# Antibody replacements at the surface of a DsrE family protein

The target, a DsrE family protein from Chloroflexota: MGQVMIHLSRGKEDVERATLAFVVANAGLTAGQDSTILLTLDAVWLATQGYTDGMQASDFAPLSNVISGFIANGGKVWVCGACAKPRAIDASHLIEGATMVGAVAAVEALVGGAQTLSF

The starting antibody Fv: VH: QVQLVQSGAEVKKPGASVKVSCKASGYTPKSLIINWVRQAPGQGLEWMGWIVIDNGFTNYAQKVQGRVTMTADTSTSTAYMDLRSLRSDDTAVYYCARFSSDESGYALDVWGQGTTVTVSS VL: DIVMTQTPLSLSVTPGQPASISCKSSQSLLDKNGITYLYWYLQKPGQPPQLLIYKVSNRVSGVPDRFSGSGSGTDFTLKISRVEAEDVGIYYCMQALGMRSTFGQGTKVEIK

Structure prediction before any mutation:
């Protein structure tokens, strides 16, 4: 089983990009791979409770549904701690299934063979 | 240091609306989260909700859901609280207060001076 | 929403004597990372509230060491070892778990 890591750095400023990142991350699960999405910068808000309400790109499902489907299928949502801390986001704000991580976790995944795409 | 300065006192009739402002000045963190807390005469503190100044994300207390709208002007670091369909039991001092962005997390460490809103017929 | 219950609602204290305020929450305030979101504020007459204690037991810089917070789970206590005239006001506990704050009813502390 291979590892896919999708990196997303944009949130509400580009709803279609955020949605596509989660769609591609979910495609990794459908292909039988371990799939993680790493949220950095303003994208960390996407993993907070209620933030994605009403966010929907044209011709896509609502973003909250895409995210919850990814998690329900066994996808991992990693939230950059260095990005969350200055935004006053801590673990109590995260949706179920999202995990606060540091840079070491991302580097260890890459050294361990994770293949990545950035959005 | 961050300072929160609120708009002046308001007198309103039942059924009207009120809009209170809260301007942040001084050093502000990358993401400023402003809470609104009210206190009726002789009563305790009641949390009403918060707004993230930078992106407009809000969370409202259930008691005021449907009657409150919180907005922000990012360019002036100003939060607004608009309470509609006022009743006499909305008479209170309305405070803005920020969530701390440091190790004290979600502490309300900086408070505005308060805005008295009186609802009477 | 989490209900915060303070006892007593009023205290009248001889100067120099201790005071103790209890705060109970309707559910645990401990998150999965071991952080407990419990805070204490003092509102002096005519002033906005001011933060005294964060995350159960941590004093804000400048708060005298006669103030101490303790507790865990659902039961919390603020103690003032020797009450002074400047300590008069209304004390509130607050929880902030899940970004939704709620306050206790307040405890008015007066000097006899």
């Amino acid at each position: 089983m291979g590892q896919v890591m999708i990196h997303l750095s944009r949130g509400k400023e580009d709803v279609e990009r955020a949605t596509l990142a989660f769609v591609v991350a979910n495609a990794g699960l459908t292909a039988g791979q371990d799939s993680t999405i790493l949220l950095t910068l303003d994208a960390v808000w996407l993993a907070t409770q209620g933030y994605t309400d009403g966010m929907q790109a044209s011709d896509f499902a609502p973003l909250s549904n895409v995210i919850s489907g990814f998690i329900a299928n066994g996808g991992k949502v990693w939230v950059c701690g260095a990005c969350a801390k200055p935004r006053a986001i801590d673990a109590s704000h995260l949706i179920e299934g999202a995990t606060m991580v540091g840079a070491v976790a991302a580097v260890e995944a890459l050294v361990g063979g994770a293949q990545t795409l950035s959005f | 240091q961050v300072q929160l300065v609120q708009s002046g006192a308001e007198v309103k009739k039942p059924g009207a609306s009120v809009k209170v402002s809260c301007k942040a000045s001084g050093y502000t963190p990358k993401s400023l989260i402003i809470n609104w807390v009210r206190q009726a005469p002789g009563q305790g503190l009641e949390w009403m909700g918060w707004i993230v100044i930078d992106n407009g994300f809000t969370n409202y207390a259930q008691k005021v859901q449907g009657r409150v709208t919180m907005t922000a002007d990012t360019s002036t670091s100003t939060a607004y609280m608009d309470l509609r369909s006022l009743r006499s039991d909305d008479t209170a001092v309305y405070y803005c207060a920020r969530f701390s962005s440091d190790e004290s997390g979600y502490a309300l460490d900086v408070w505005g001076q308060g805005t008295t809103v009186t609802v009477s017929s | 929403d989490i209900v915060m219950t303070q006892t007593p609602l009023s205290l009248s204290v001889t100067p120099g004597q201790p005071a103790s305020i209890s705060c109970k929450s309707s559910q645990s305030l401990l998150d999965k990372n071991g952080i407990t979101y419990l805070y204490w504020y003092l509102q002096k007459p005519g002033q906005p509230p001011q933060l005294l204690i964060y995350k159960v037991s941590n004093r804000v810089s400048g708060v005298p060491d006669r103030f101490s917070g303790s507790g865990s789970g659902t039961d919390f206590t603020l103690k003032i070892s020797r009450v002074e005239a400047e300590d008069v006001g209304i004390y509130y506990c607050m929880q902030a778990l899940g970004m939704r704050s709620t306050f206790g009813q307040g405890t008015k502390v007066e000097i006899k």

The site combines an aromatic patch, target W45 and Y51, with a largely polar stretch from target K85 to H93. At the start, VH V52 and VH F57 cover the patch, VH K30 and VH S31 lie against target R87, and VH Y106 and VL Y37 meet at target D90.

Binder residues are marked VH or VL, and numbering is sequential along each chain. All structures and binding effects here are computed, and none is measured. Each step is compared with the baseline, the best design so far.

## The loops around target W45, R87 and D90

Q: Step 1. Up, down or flat: where does VH F57I/VL Y37F send predicted binding?

A: Far down. In the baseline, VH F57 rests on target W45, G50 and Y51, while VL Y37 touches target S92 and hydrogen-bonds to D90. The variant cannot be placed reliably, so its contacts are unknown. Losing the flat ring in VH or the hydroxyl in VL could be responsible.

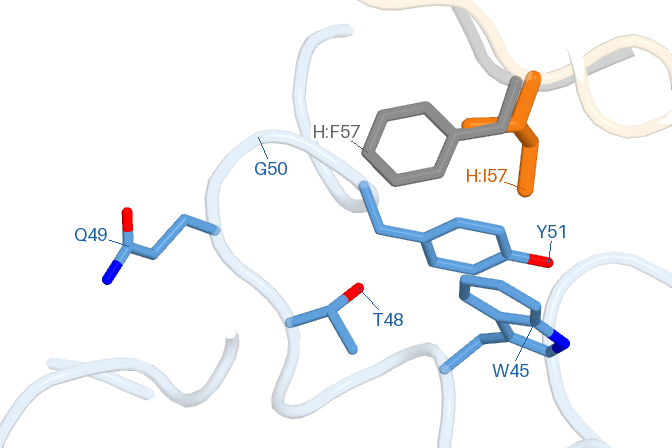
VH F57I is overlaid on the baseline pose near target W45, G50 and Y51, with the old side chain gray, the new one orange and target residues blue. Here and below, any dashes link polar atoms that lie close in one sampled model; the discussion ignores those that don't recur across predictions.

Q: Step 2. Is VH Y106L/VL K32V predicted to be a stronger binder?

A: No, a weaker one. VH Y106 hydrogen-bonds to target A88 and D90 and leans on H93, whereas VL K32 only grazes target A91 and A98. A leucine side chain cannot make those bonds, but with two replacements and no dependable pose, the cause stays open.

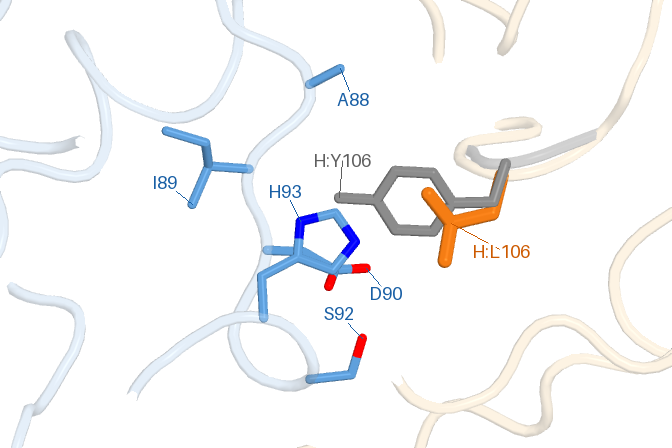
VH Y106L is laid onto the baseline pose beside target A88, D90 and H93.

Q: Step 3. Should VH S31D/VH N55V be avoided?

A: Yes, predicted binding drops sharply. VH S31 lies against target R87, and VH N55 has a backbone hydrogen bond with target K12. Aspartate might seem to suit arginine, while branched valine could strain a loop shaped around asparagine. No trustworthy pose emerges to test either idea.

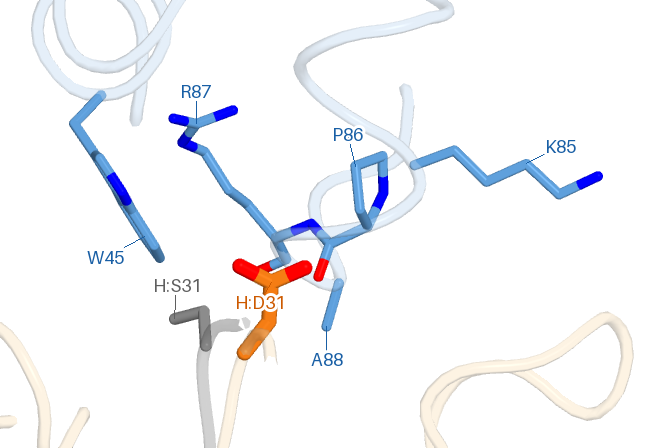
VH S31D is superimposed on the baseline pose near target P86 and R87.

Q: Step 4. If we make VH V52Y/VH S101W, do we lose affinity?

A: Yes, modelled affinity falls. VH V52 sits against target W45, and VH S101 brushes target K85. Both replacements add large rings, so crowding is plausible, although the variant's placement is uncertain.

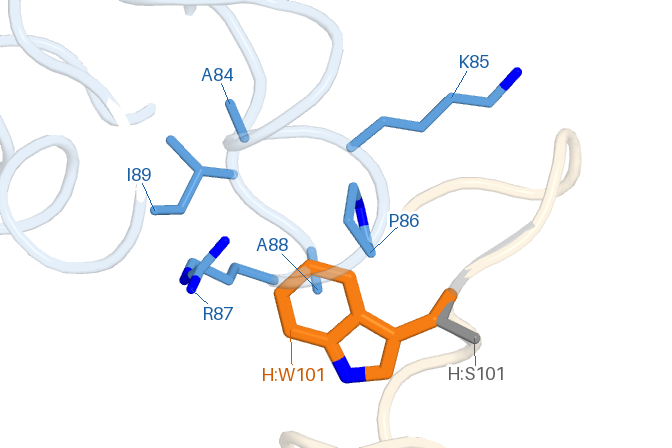
VH S101W is overlaid on the baseline pose beside target K85, P86 and A88.

Q: Step 5. What is the net effect on binding of VH G56A/VL G98K?

A: A large predicted loss. VH G56 skims target K12, and VL G98 skims target S92 and H93. Glycine permits tight turns and close approaches, which either added side chain might disturb. The variant has no reliable pose to confirm this.

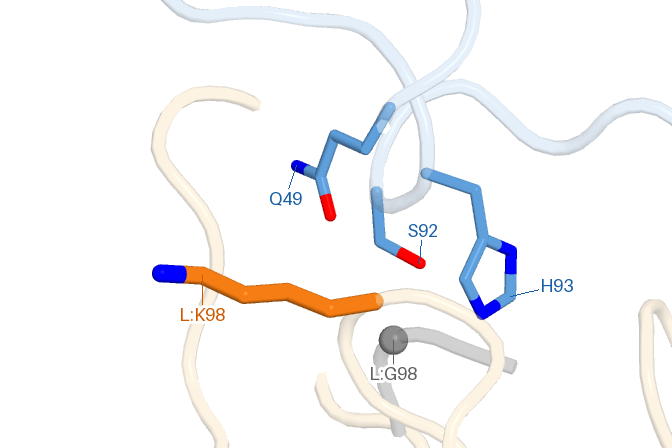
VL G98K is shown with target Q49, S92 and H93.

Q: Step 6. Does VH S31Y/VL D31Y damage the interface?

A: No, predicted binding benefits greatly, and the pair enters the baseline. Where serine only lay against target R87, VH Y31 covers both P86 and R87 and hydrogen-bonds to the arginine. Where aspartate hardly reached target S92, VL Y31 rests on A91 and S92 and bonds to the A91 backbone. Tyrosine seems to suit both places by offering a broad ring with a polar tip, though their shares cannot be separated.

Elsewhere, VH K30 loses its contact with the like-charged target R87. VH Y106 gains a hydrogen bond to the target I89 backbone, and VL G98 gains backbone bonds with target S92 and H93.

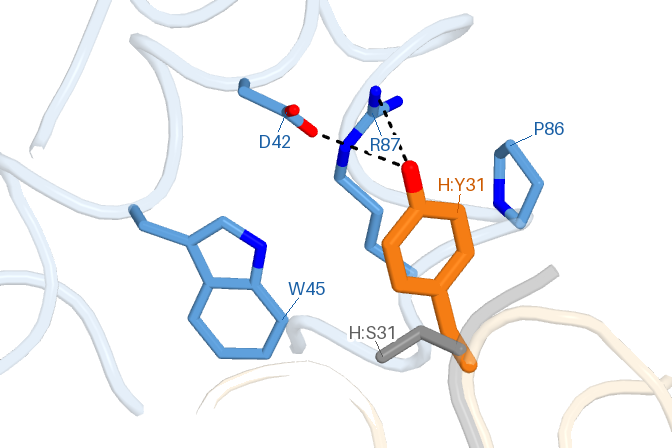
VH S31Y is shown with target D42, W45, P86 and R87.

Q: Step 7. Up, down or flat: how does VH F57H/VH Y106N affect computed binding?

A: Up, and both replacements are carried forward. VH H57 keeps the ring contacts with target W45, G50 and Y51 and adds a hydrogen bond to the Q49 backbone. VH N106 stays against target D90 but trades tyrosine's bonds to the A88, I89 and D90 backbone for bonds to S92 and H93. A compact amide may suit these polar partners, though neither replacement is isolated.

VH S101 also settles against target A88, and VL K32 forms a salt bridge with target E96, while VL G98 loses its bond to target H93.

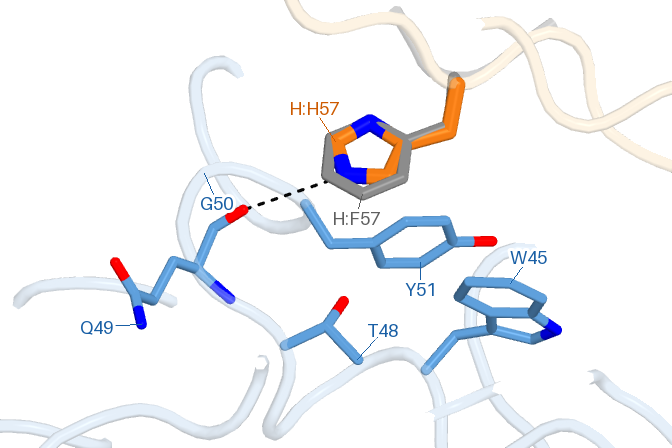
VH F57H appears beside target W45, Q49, G50 and Y51.

Q: Step 8. Is VH V52W/VL G98S expected to bind more strongly?

A: No, far more weakly. In the baseline, VH V52 contacts target W45 and VL G98 has a backbone bond with target S92. The variant yields no credible pose. Together with steps 4 and 5, this suggests limited room at one or both positions, although neither is changed alone.

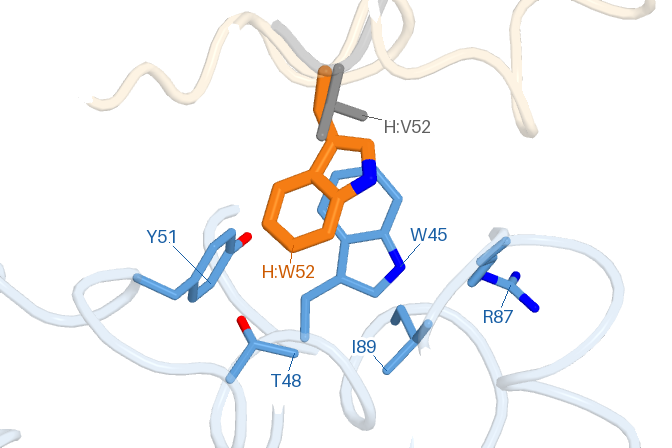
VH V52W appears among target W45, Y51 and R87.

## CDR-H3 beside target K85 to A88

Q: Step 9. Should VH D102V be avoided?

A: Not necessarily; it is predicted to be neutral, and the baseline stands. Aspartate and valine both make only glancing contact with target K85, so the negative charge appears to contribute little. The salt bridge from VL K32 to target E96 disappears without evident cost.

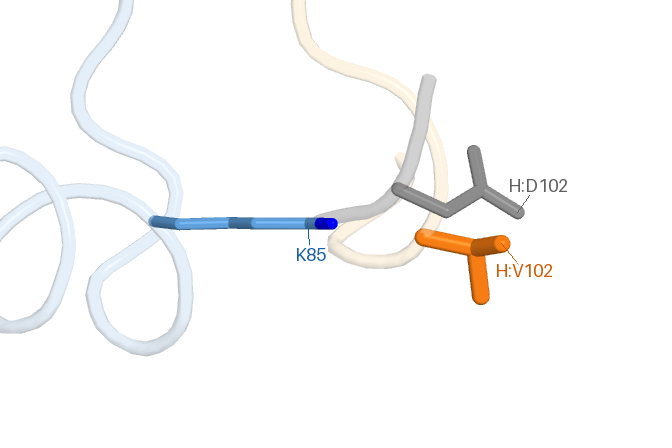
VH D102V is shown next to target K85.

Q: Step 10. Do we lose affinity with VH S100W?

A: Yes, predicted affinity falls. Serine grazes target A88, and the much larger tryptophan merely grazes target P86. Meanwhile, VH H57 loses its bond to target Q49 and its contact with G50, and VH N106 loses its bond to target S92. The ring may unsettle the interface without adding useful packing.

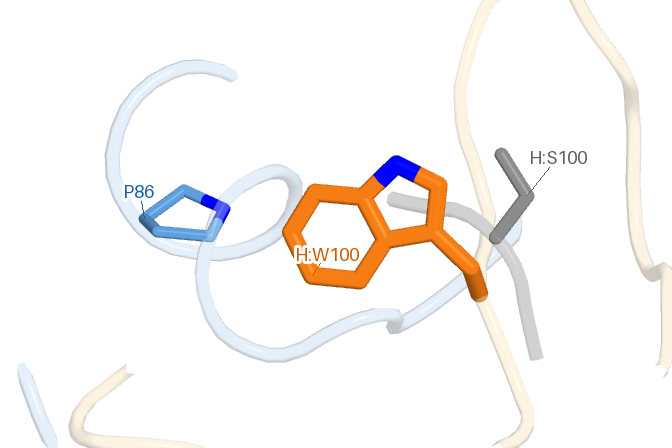
VH S100W is shown next to target P86.

Q: Step 11. What is the net effect when the baseline takes VH F99T?

A: A net gain in predicted binding, making this the new baseline. Phenylalanine lightly touches target A88 and H93, and threonine lightly touches A88 alone. VH H57 loses its target Q49 bond and G50 contact, and VH N106 loses its bond to target H93. These contacts do not explain the gain.

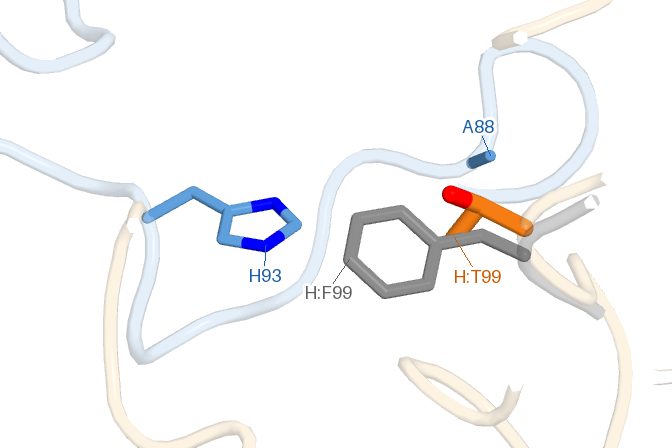
VH F99T appears with target A88 and H93.

## CDR-H2 and the aromatic patch

Q: Step 12. Can you tell whether VH H57A damages the interface?

A: Binding is predicted to hold, and the baseline keeps histidine. That ring touches target W45 and Y51, whereas alanine retains only Y51. Reaching target W45 from this position therefore seems dispensable here.

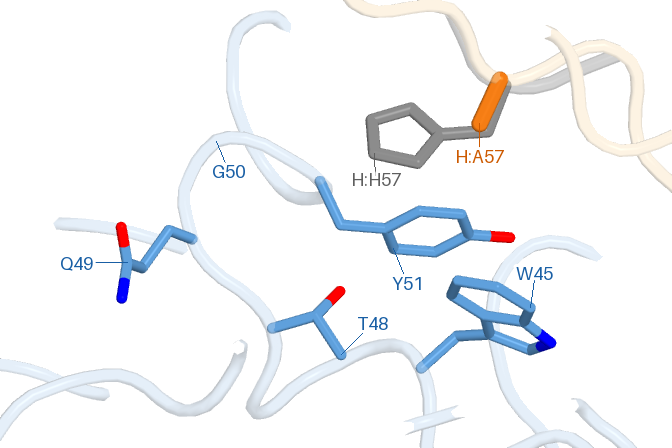
VH H57A is shown beside target W45, G50 and Y51.

Q: Step 13. Does VH V52P/VH D102K leave predicted binding up, down or flat?

A: Up, and both join the baseline. Proline lies against target W45 as valine did, and VH W50 now meets that ring while VH H57 leaves it. VH K102 has no lasting target contact, where aspartate brushed target K85. Compact, rigid proline may improve the fit around target W45, but a contribution from lysine cannot be excluded.

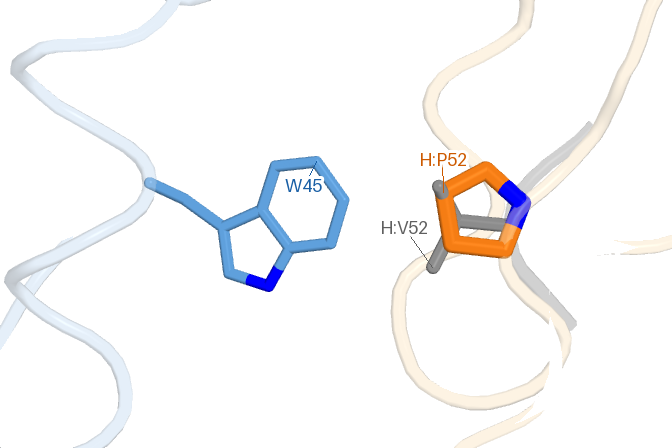
VH V52P is shown against target W45.

Q: Step 14. Is VH P52V/VL N33V a stronger binder?

A: No, it is predicted to be weaker. Valine keeps proline's contact with target W45, but VH W50 gives way to VH H57 on that ring. VL V33 loses asparagine's faint contact with target A91, and the VL K32 salt bridge to target E96, present again in the baseline, breaks. The reversal of step 13's packing supports a role for proline, though the VL replacement may also matter.

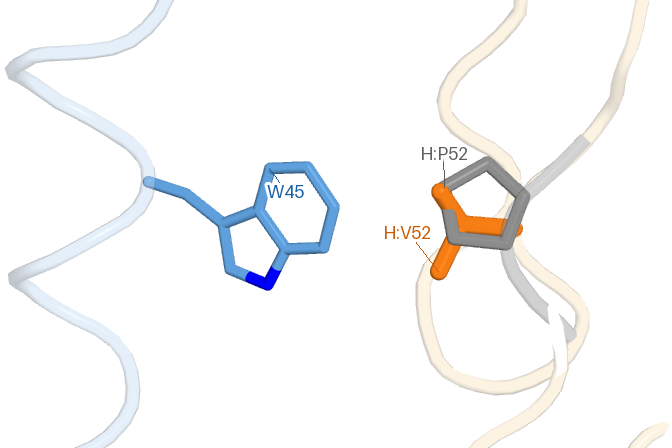
VH P52V is shown against target W45.

Q: Step 15. Should VH H57F be avoided?

A: Not necessarily; modelled binding is about the same, so histidine stays. Phenylalanine covers target W45, G50 and Y51, whereas histidine contacts only Y51. As in step 12, wider contact here brings no clear benefit. This hints that VH Y106N drives the gain in step 7, although the surrounding sequence now differs.

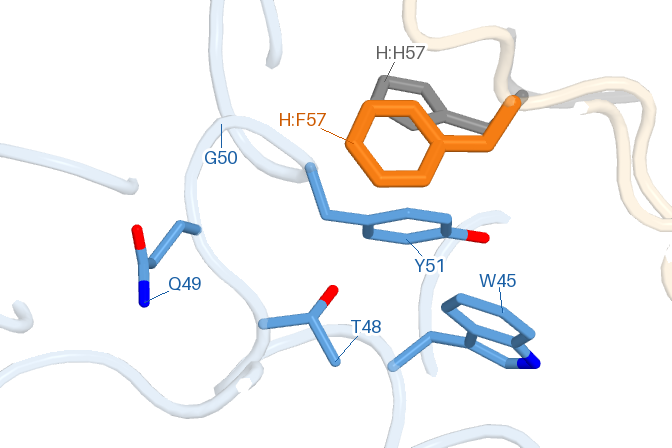
VH H57F appears beside target W45, G50 and Y51.

## The whole interface

The best design carries VH S31Y/V52P/F57H/F99T/D102K/Y106N and VL D31Y, and it is predicted to bind far better than the start, with a confidently modelled interface.

Its sequence: VH: QVQLVQSGAEVKKPGASVKVSCKASGYTPKYLIINWVRQAPGQGLEWMGWIPIDNGHTNYAQKVQGRVTMTADTSTSTAYMDLRSLRSDDTAVYYCARTSSKESGNALDVWGQGTTVTVSS VL: DIVMTQTPLSLSVTPGQPASISCKSSQSLLYKNGITYLYWYLQKPGQPPQLLIYKVSNRVSGVPDRFSGSGSGTDFTLKISRVEAEDVGIYYCMQALGMRSTFGQGTKVEIK

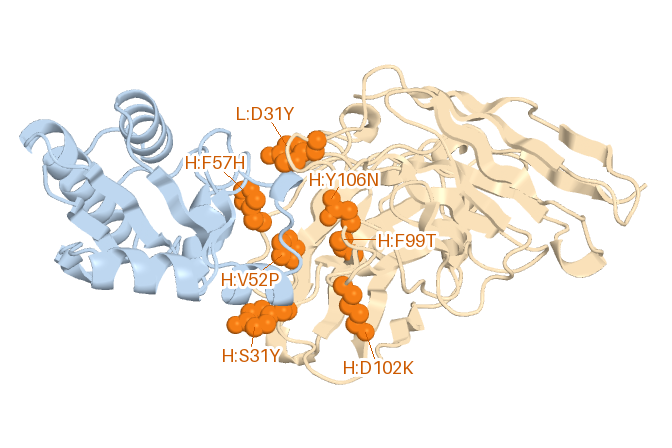
The final complex shows the target in pale blue and the binder in pale orange, with side chains that differ from the start as orange spheres.

The predictions favor tyrosines at VH 31 and VL 31, tested as a pair, for packing and hydrogen bonding at target P86 and R87 and at target A91 and S92. Around target D90 and S92, they favor hydrogen-bonding side chains such as VH N106 and VL Y37. At target W45, the preferred arrangement is a compact VH P52 alongside VH W50. Threonine is favored over phenylalanine at VH 99, while VH 57 accepts histidine, phenylalanine or alanine, and VH 102 needs no negative charge.

The predictions disfavor tryptophan at VH 100. On the less certain evidence of paired replacements, they also argue against large rings at VH 52 or VH 101, branched aliphatic residues at VH 55 or VH 57, and replacing the glycines at VH 56 and VL 98.